Side-chain swaps in a minibinder against an SsgA family regulator

The binder covers a largely hydrophobic stretch of beta strands, with their adjoining loops, on an SsgA family sporulation and cell division regulator from Actinomycetota. All structures and effects described here come from computation, and none from experiment.

Target sequence: MSSSTTVSAELGLRLVVPGRPAVPLLAGLDYASDDPYAIRMTFYVGNDDPVEWIFARELLTVGIVRPVGDGDVRVGPGTDRILHISLSSPFGTALFEVPLAPLADFLHQTYRLVSAGHESEFVDIDVELENLLWPS

Starting binder, 64 residues: PITKEEIREIIDEFLPPESGPLLAAVEFMSDRAALRFAEMAAPYYFPDPDERERFIERLREAAQ

Binder helix 2 lies against target W53 and the segment from L87 to A94, while helix 3 covers target L15, V23, L25 and V45. Swaps always refer to binder residues. Each design is compared with the running best, initially the starting binder.

The first design is M40→Y/Y45→W, both in helix 3. M40 touches target V23, and Y45 rests on target V17 and V23 with a backbone hydrogen bond to R20. The pair is predicted to boost binding and becomes the running best. Y40 spreads across target V23, P24 and L25 and hydrogen bonds to the P24 backbone, while W45 keeps only the R20 bond. The tyrosine looks the likelier contributor, though the swaps are not separated.

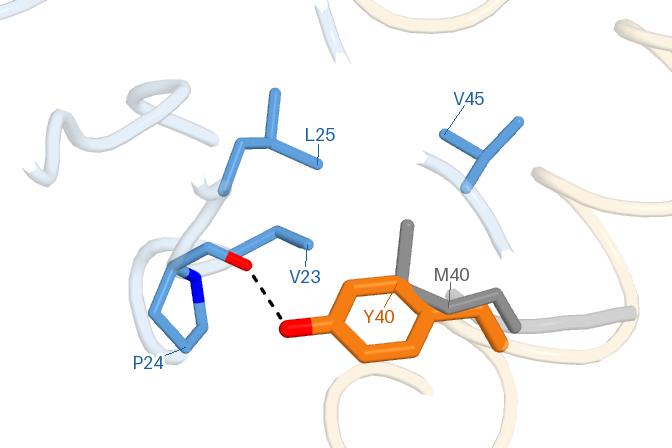
M40→Y beside target V23, P24, L25 and V45, with the old side chain gray, the new one orange and target residues blue. These views use one predicted model apiece and draw its polar contacts as dashes; the text goes by what most predictions agree on, which may be fewer bonds.

Next comes F28→V/Y40→I. F28, in helix 2, sits against target W53, L87, S88 and S89, and Y40 covers target V23 to L25. Predicted binding is much weaker. V28 retains only W53, and I40 meets target V45 instead of the strand. Both replacements are hydrophobic, so lost reach is a plausible cause, along with the missing hydrogen bond to P24.

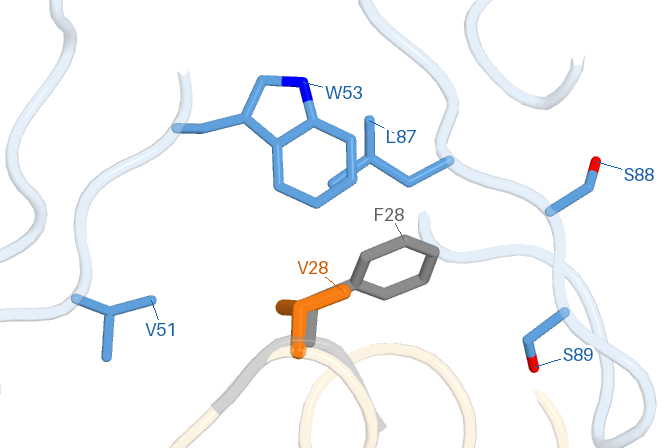
F28→V with target V51, W53, L87, S88 and S89.

F28→S/R32→W replaces the same phenylalanine and a helix 3 arginine that forms salt bridges with target D48 and D49. This design is predicted to bind more weakly. S28 only grazes target V51 and W53, and W32 hydrogen bonds to D48 but has no charge to pair with it. Lost packing, lost charge pairing or both may be responsible.

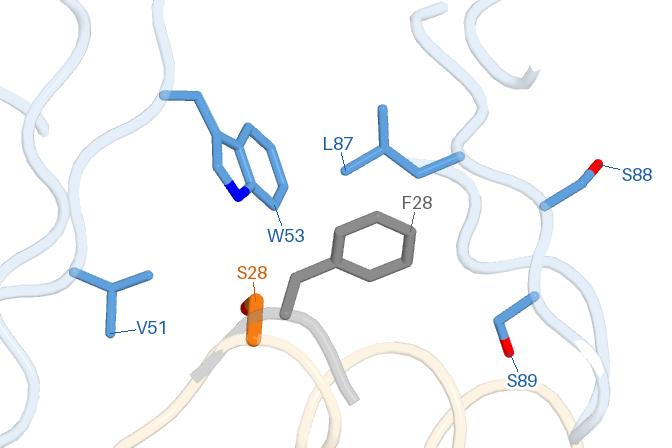
F28→S with target V51, W53 and L87 to S89.

In P21→W/L23→W, both in helix 2, the proline starts against target P18 and the leucine against target F91. The swaps are predicted to be strongly deleterious. W21 reaches target V17 and P18, and W23 stays on F91, but binder A24 and E27 lose target G92 and S89, respectively. The bulky rings may push the helix out of position.

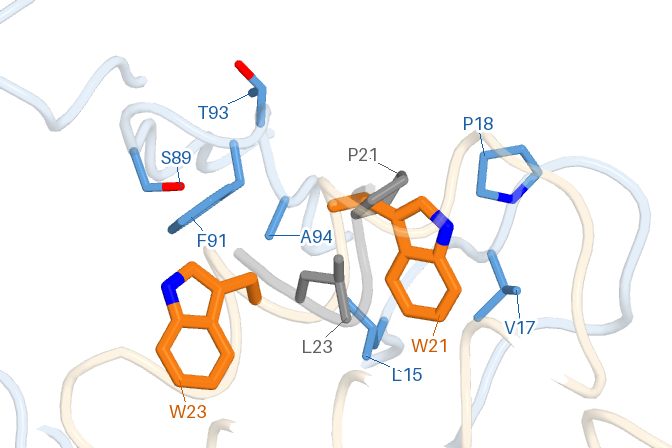
P21→W and L23→W among target V17, P18, F91, T93 and A94.

W45→F changes a residue whose only clear contact is its backbone hydrogen bond to target R20. The design is predicted to bind far more tightly and becomes the running best. F45 settles on target V17, while binder P47 picks up R20 and binder F28 picks up D72 as it leaves S89. A smaller, wholly nonpolar ring seems to fit beside the valine better than tryptophan does.

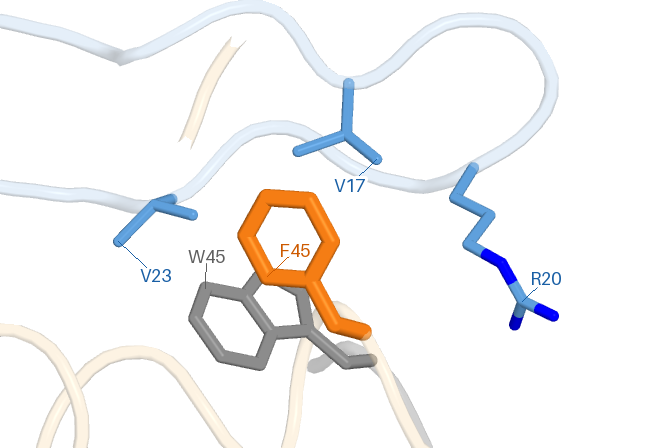
W45→F near target V17, R20 and V23.

P21→N alters a proline that now only brushes target L15, V16, P18, T93 and A94. The swap is predicted to diminish binding sharply. N21 touches P18 and hydrogen bonds to the target V16 backbone, but binder F45 leaves V17 and binder F28 loses D72 and its backbone bond to W53. Proline's rigidity near the start of helix 2 may be worth more than the added hydrogen bond.

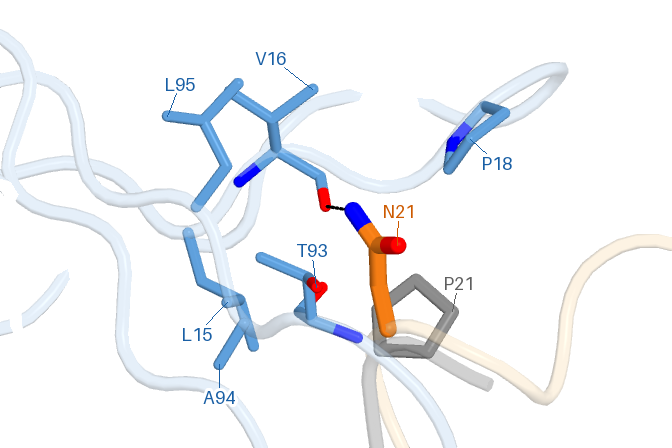
P21→N near target L15, V16, P18, T93 and A94.

R8→D/A33→K involves helix 1, where R8 leans on target F91, and helix 3, where A33 lies just within reach of target V45 and D49 to V51. The pair is predicted to be very damaging. D8 almost loses F91, while K33 contacts target D49 to V51 and hydrogen bonds to N47 and the D49 backbone. These additions evidently bring no net benefit. Aspartate may be too short for the aromatic ring, or lysine costly to bury.

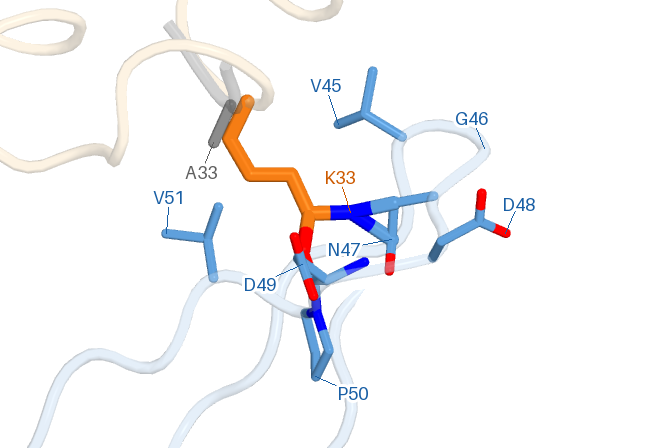
A33→K beside target V45, N47, D49, P50 and V51.

R8→L/A24→L/F45→D touches three helices: R8 meets target F91, A24 lies on target G92 to A94, and F45 meets target V17. Predicted binding is much weaker, and the binder cannot be placed reliably, so its new contacts are unknown. Leucine could crowd the strand and aspartate is a poor partner for valine, but no swap can be singled out.

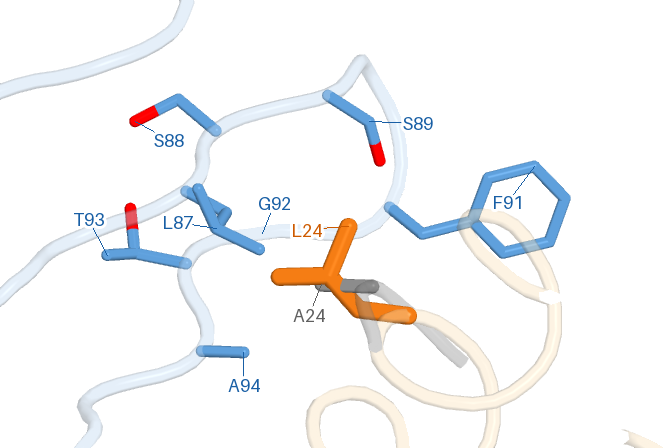
A24→L with target L87 to S89 and F91 to A94.

Y44→L replaces a helix 3 ring lying over target V23 and P24. The swap is predicted to be highly deleterious. L44 holds V23 alone, and binder F37 and P47 lose target L25 and R20, respectively. A broad aromatic face probably covers the valine and proline together in a way leucine cannot.

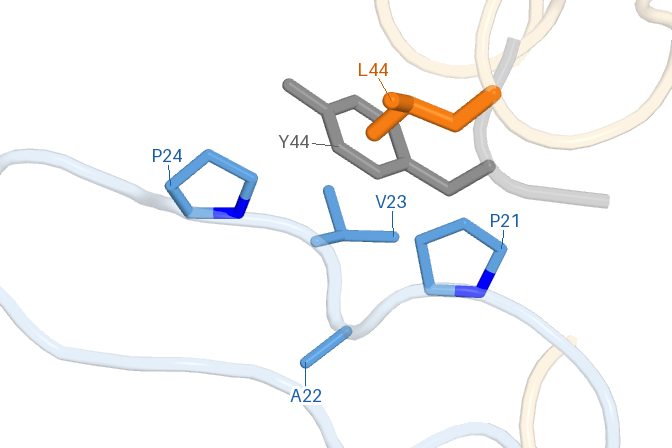
Y44→L against target P21, A22, V23 and P24.

Y40→V acts on the tyrosine that spans target V23 to L25 and bonds to the P24 backbone. This design is predicted to bind far more weakly. V40 makes no lasting contact with the target, and binder F28 loses D72 and its bond to W53. With no accompanying swap, the result supports a need for tyrosine's reach, and perhaps its hydroxyl.

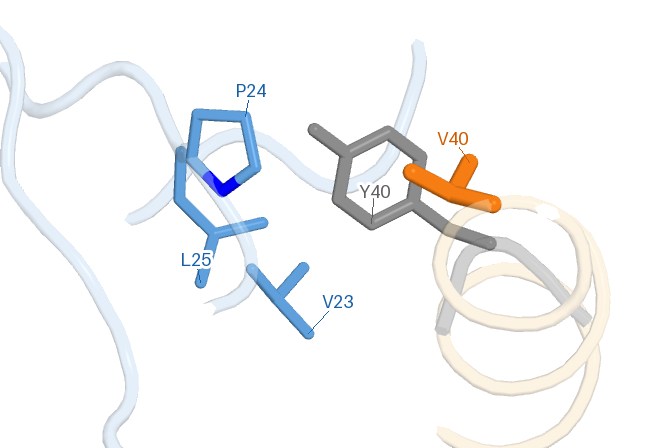
Y40→V beside target V23, P24 and L25.

P21→A/F28→R pairs the lightly engaged proline with the ring that contacts target W53, D72, L87 and S88. Predicted binding is weaker. A21 remains at the margin of the interface. R28 keeps W53 and L87, forms a salt bridge with D72 and bonds to the S88 backbone, but the backbone bond to W53 is gone. The new polar contacts may not repay the loss of the ring, the proline or both.

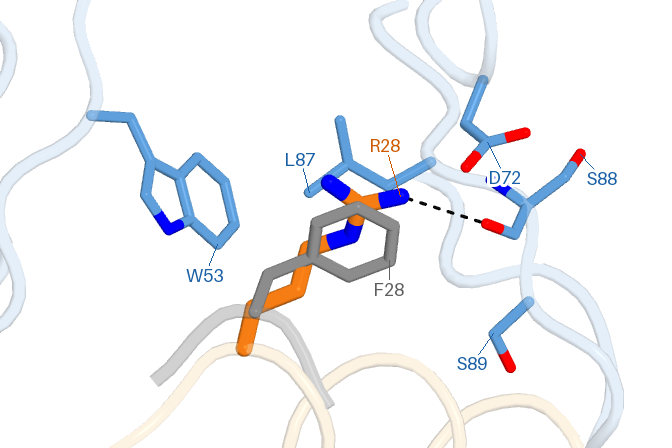
F28→R among target W53, D72, L87, S88 and S89.

F37→Y adds a hydroxyl to a helix 3 ring nestled among target L15, L25 and V45. The swap is predicted to diminish binding greatly. Y37 keeps the same neighbors, although binder Y40 loses target L25 and binder F28 loses D72. The contacts explain little, but a hydroxyl in this greasy site would likely shed water without finding a partner.

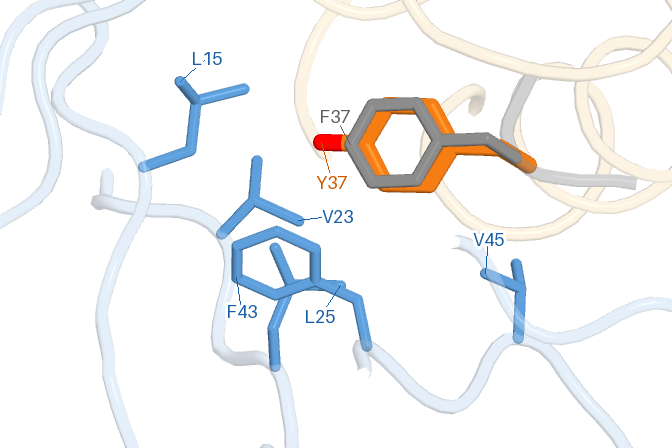
F37→Y among target L15, V23, L25, F43 and V45.

P21→L puts a larger hydrophobic residue where proline skims target P18 and its surroundings. The design is predicted to bind much more weakly. L21 contacts P18 and binder E18 gains target V17 and P18, but binder A41 loses V23. Since polar and nonpolar replacements both fare poorly, the position may depend on proline's compact shape and backbone constraint.

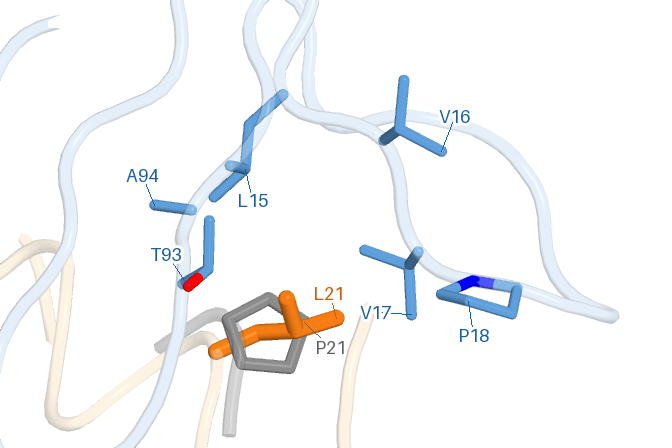
P21→L near target V16, V17, P18, T93 and A94.

A25→V/R36→S/R52→A spans helices 2, 3 and 4. A25 falls just short of firm contact with target L15, W53, A94 and F96, R36 lies on target V45, and R52 has no consistent target partner. The combination is predicted to be beneficial and becomes the running best. V25 now presses against W53 and F96, S36 keeps V45, and A52 remains out of contact. Binder E18 also gains target P18, F45 gains target L15, and P43 forms a backbone bond to R20. Valine filling a small hydrophobic gap is an appealing explanation, though it is not tested alone.

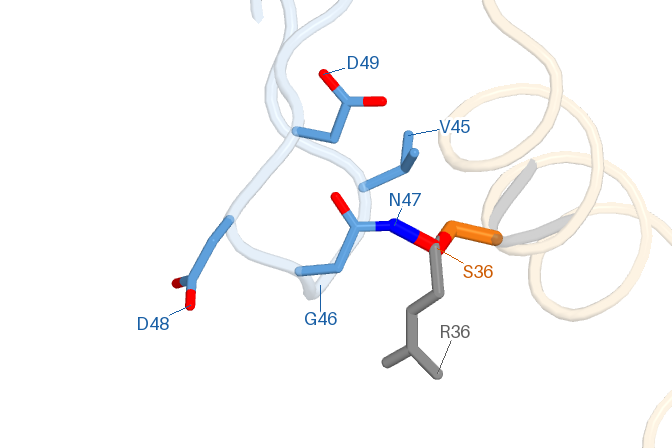
R36→S beside the target segment from V45 to D49.

A24→D places a charge where alanine sits close against target G92, T93 and A94. Predicted binding is far weaker. D24 bonds to the T93 backbone but loses A94, while binder E27 leaves S89 and binder F28 loses D72 and its bond to W53. The spot probably has too little room, and too little water, for a carboxylate.

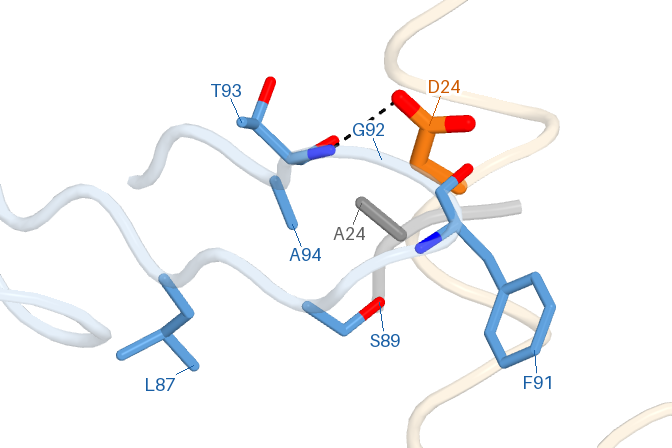
A24→D against target S89 and F91 to A94.

A41→E changes a helix 3 alanine resting on target V23. The swap is predicted to be severely damaging, and the modelled complex is too uncertain for its contacts to be read. A long, charged side chain plausibly cannot fit where a methyl group meets the valine.

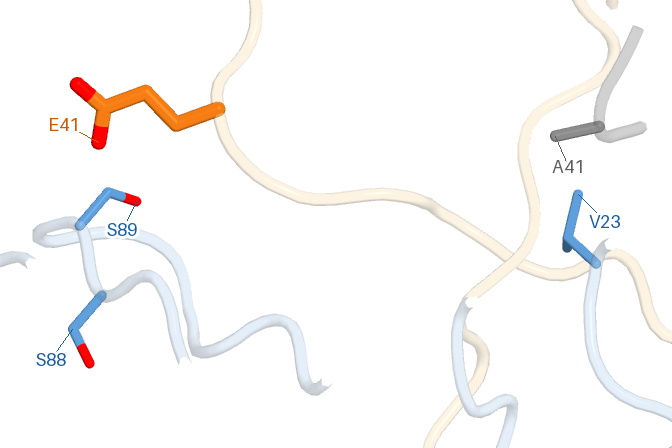
A41→E laid onto the earlier design's pose, with target V23, S88 and S89.

In L23→M/S30→T/Y44→L, L23 touches target F91, the loop residue S30 grazes target D49, and Y44 covers target A22 to P24 with a backbone bond to R20. The design is predicted to bind much more weakly. M23 and T30 behave like their predecessors, whereas L44 retains only V23, and binder V25 and P43 lose W53 and R20, respectively. The earlier result for Y44→L alone makes it the likely main cause.

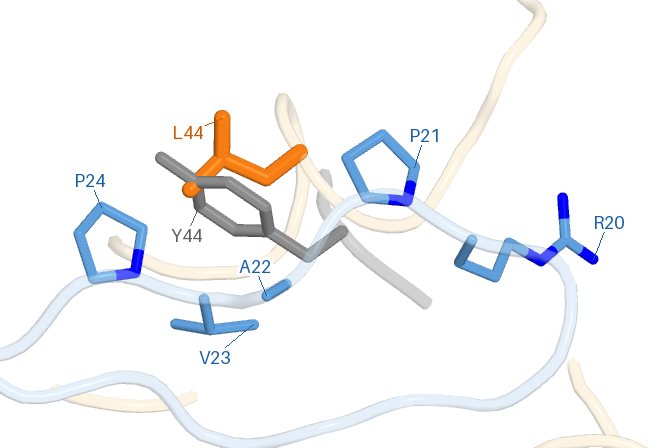
Y44→L along the target stretch from R20 to P24.

P47→K alters a loop proline that sits against target R20. The swap is predicted to be neutral, and the running best stays unchanged. K47 hardly reaches R20, but binder F46 gains a backbone bond to it, while binder E18, Y44 and F45 lose some contact. These changes may offset one another at the rim of the interface.

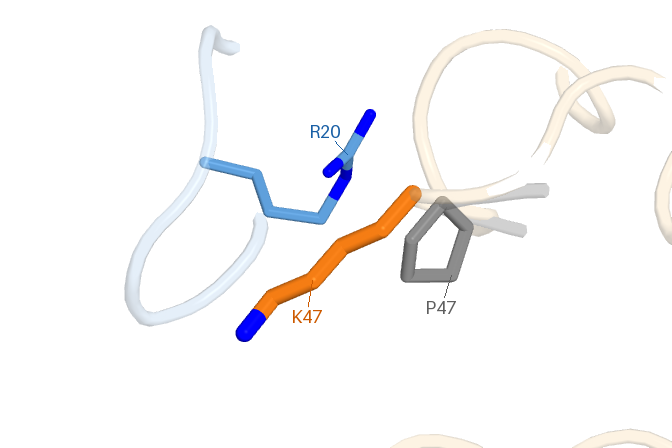
P47→K next to target R20.

P43→F/Y44→H/F46→Y reworks the end of helix 3 and the following loop. P43 and Y44 make backbone bonds to target R20, Y44 also covers target A22 to P24, and F46 only brushes R20. The swaps are predicted to diminish binding substantially. F43 has no stable contact, H44 keeps V23 and P24 but loses A22 and R20, and Y46 remains marginal. The lost backbone bonds suggest a shifted helix end, though the responsible swap is unclear.

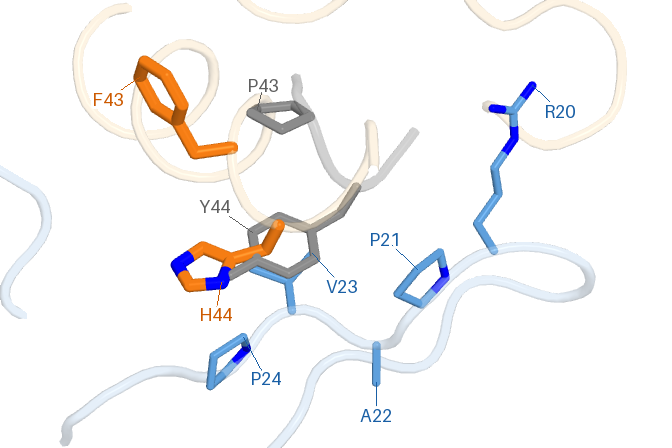
Y44→H and P43→F with target R20, P21, A22, V23 and P24.

The best design overall differs from the start by A25→V/R36→S/M40→Y/Y45→F/R52→A. It is predicted to bind far more tightly than the starting binder, with a confidently modelled interface.

Final binder: PITKEEIREIIDEFLPPESGPLLAVVEFMSDRAALSFAEYAAPYFFPDPDEAERFIERLREAAQ

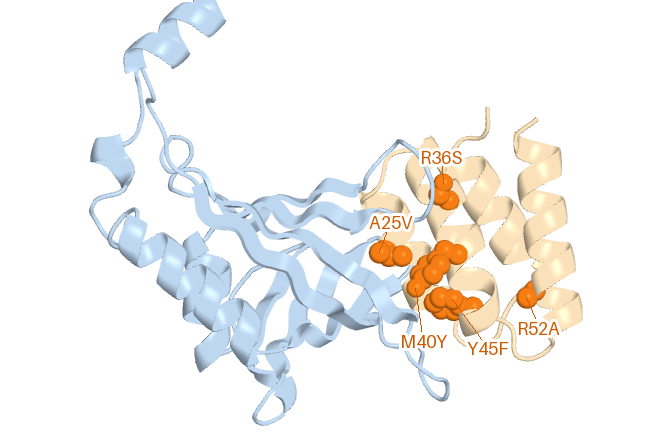
The whole final complex, with the target pale blue, the binder pale orange and side chains that differ from the start as orange spheres.

The predictions favor a binder that covers this target's hydrophobic strands with well-fitted aromatic rings. On helix 3, that means phenylalanine at 37 among target L15, L25 and V45, tyrosines at 40 and 44 along the target strand around V23 and P24, and phenylalanine at 45 against target L15 and V17. On helix 2 they favor phenylalanine at 28 against target W53 and L87, and valine at 25 against target W53 and F96, although both were changed only alongside other swaps.

Between the rings, the predictions favor compact residues: proline at binder position 21 and alanine at the close approaches made by 24 and 41. Position 47, at the rim, appears to accept lysine. The changes to avoid are shrinking the rings at 28, 40 and 44, adding a hydroxyl at 37, and putting charge at 24 or 41. On this surface, an extra hydrogen bond or salt bridge seldom improves predicted binding when the surrounding packing suffers.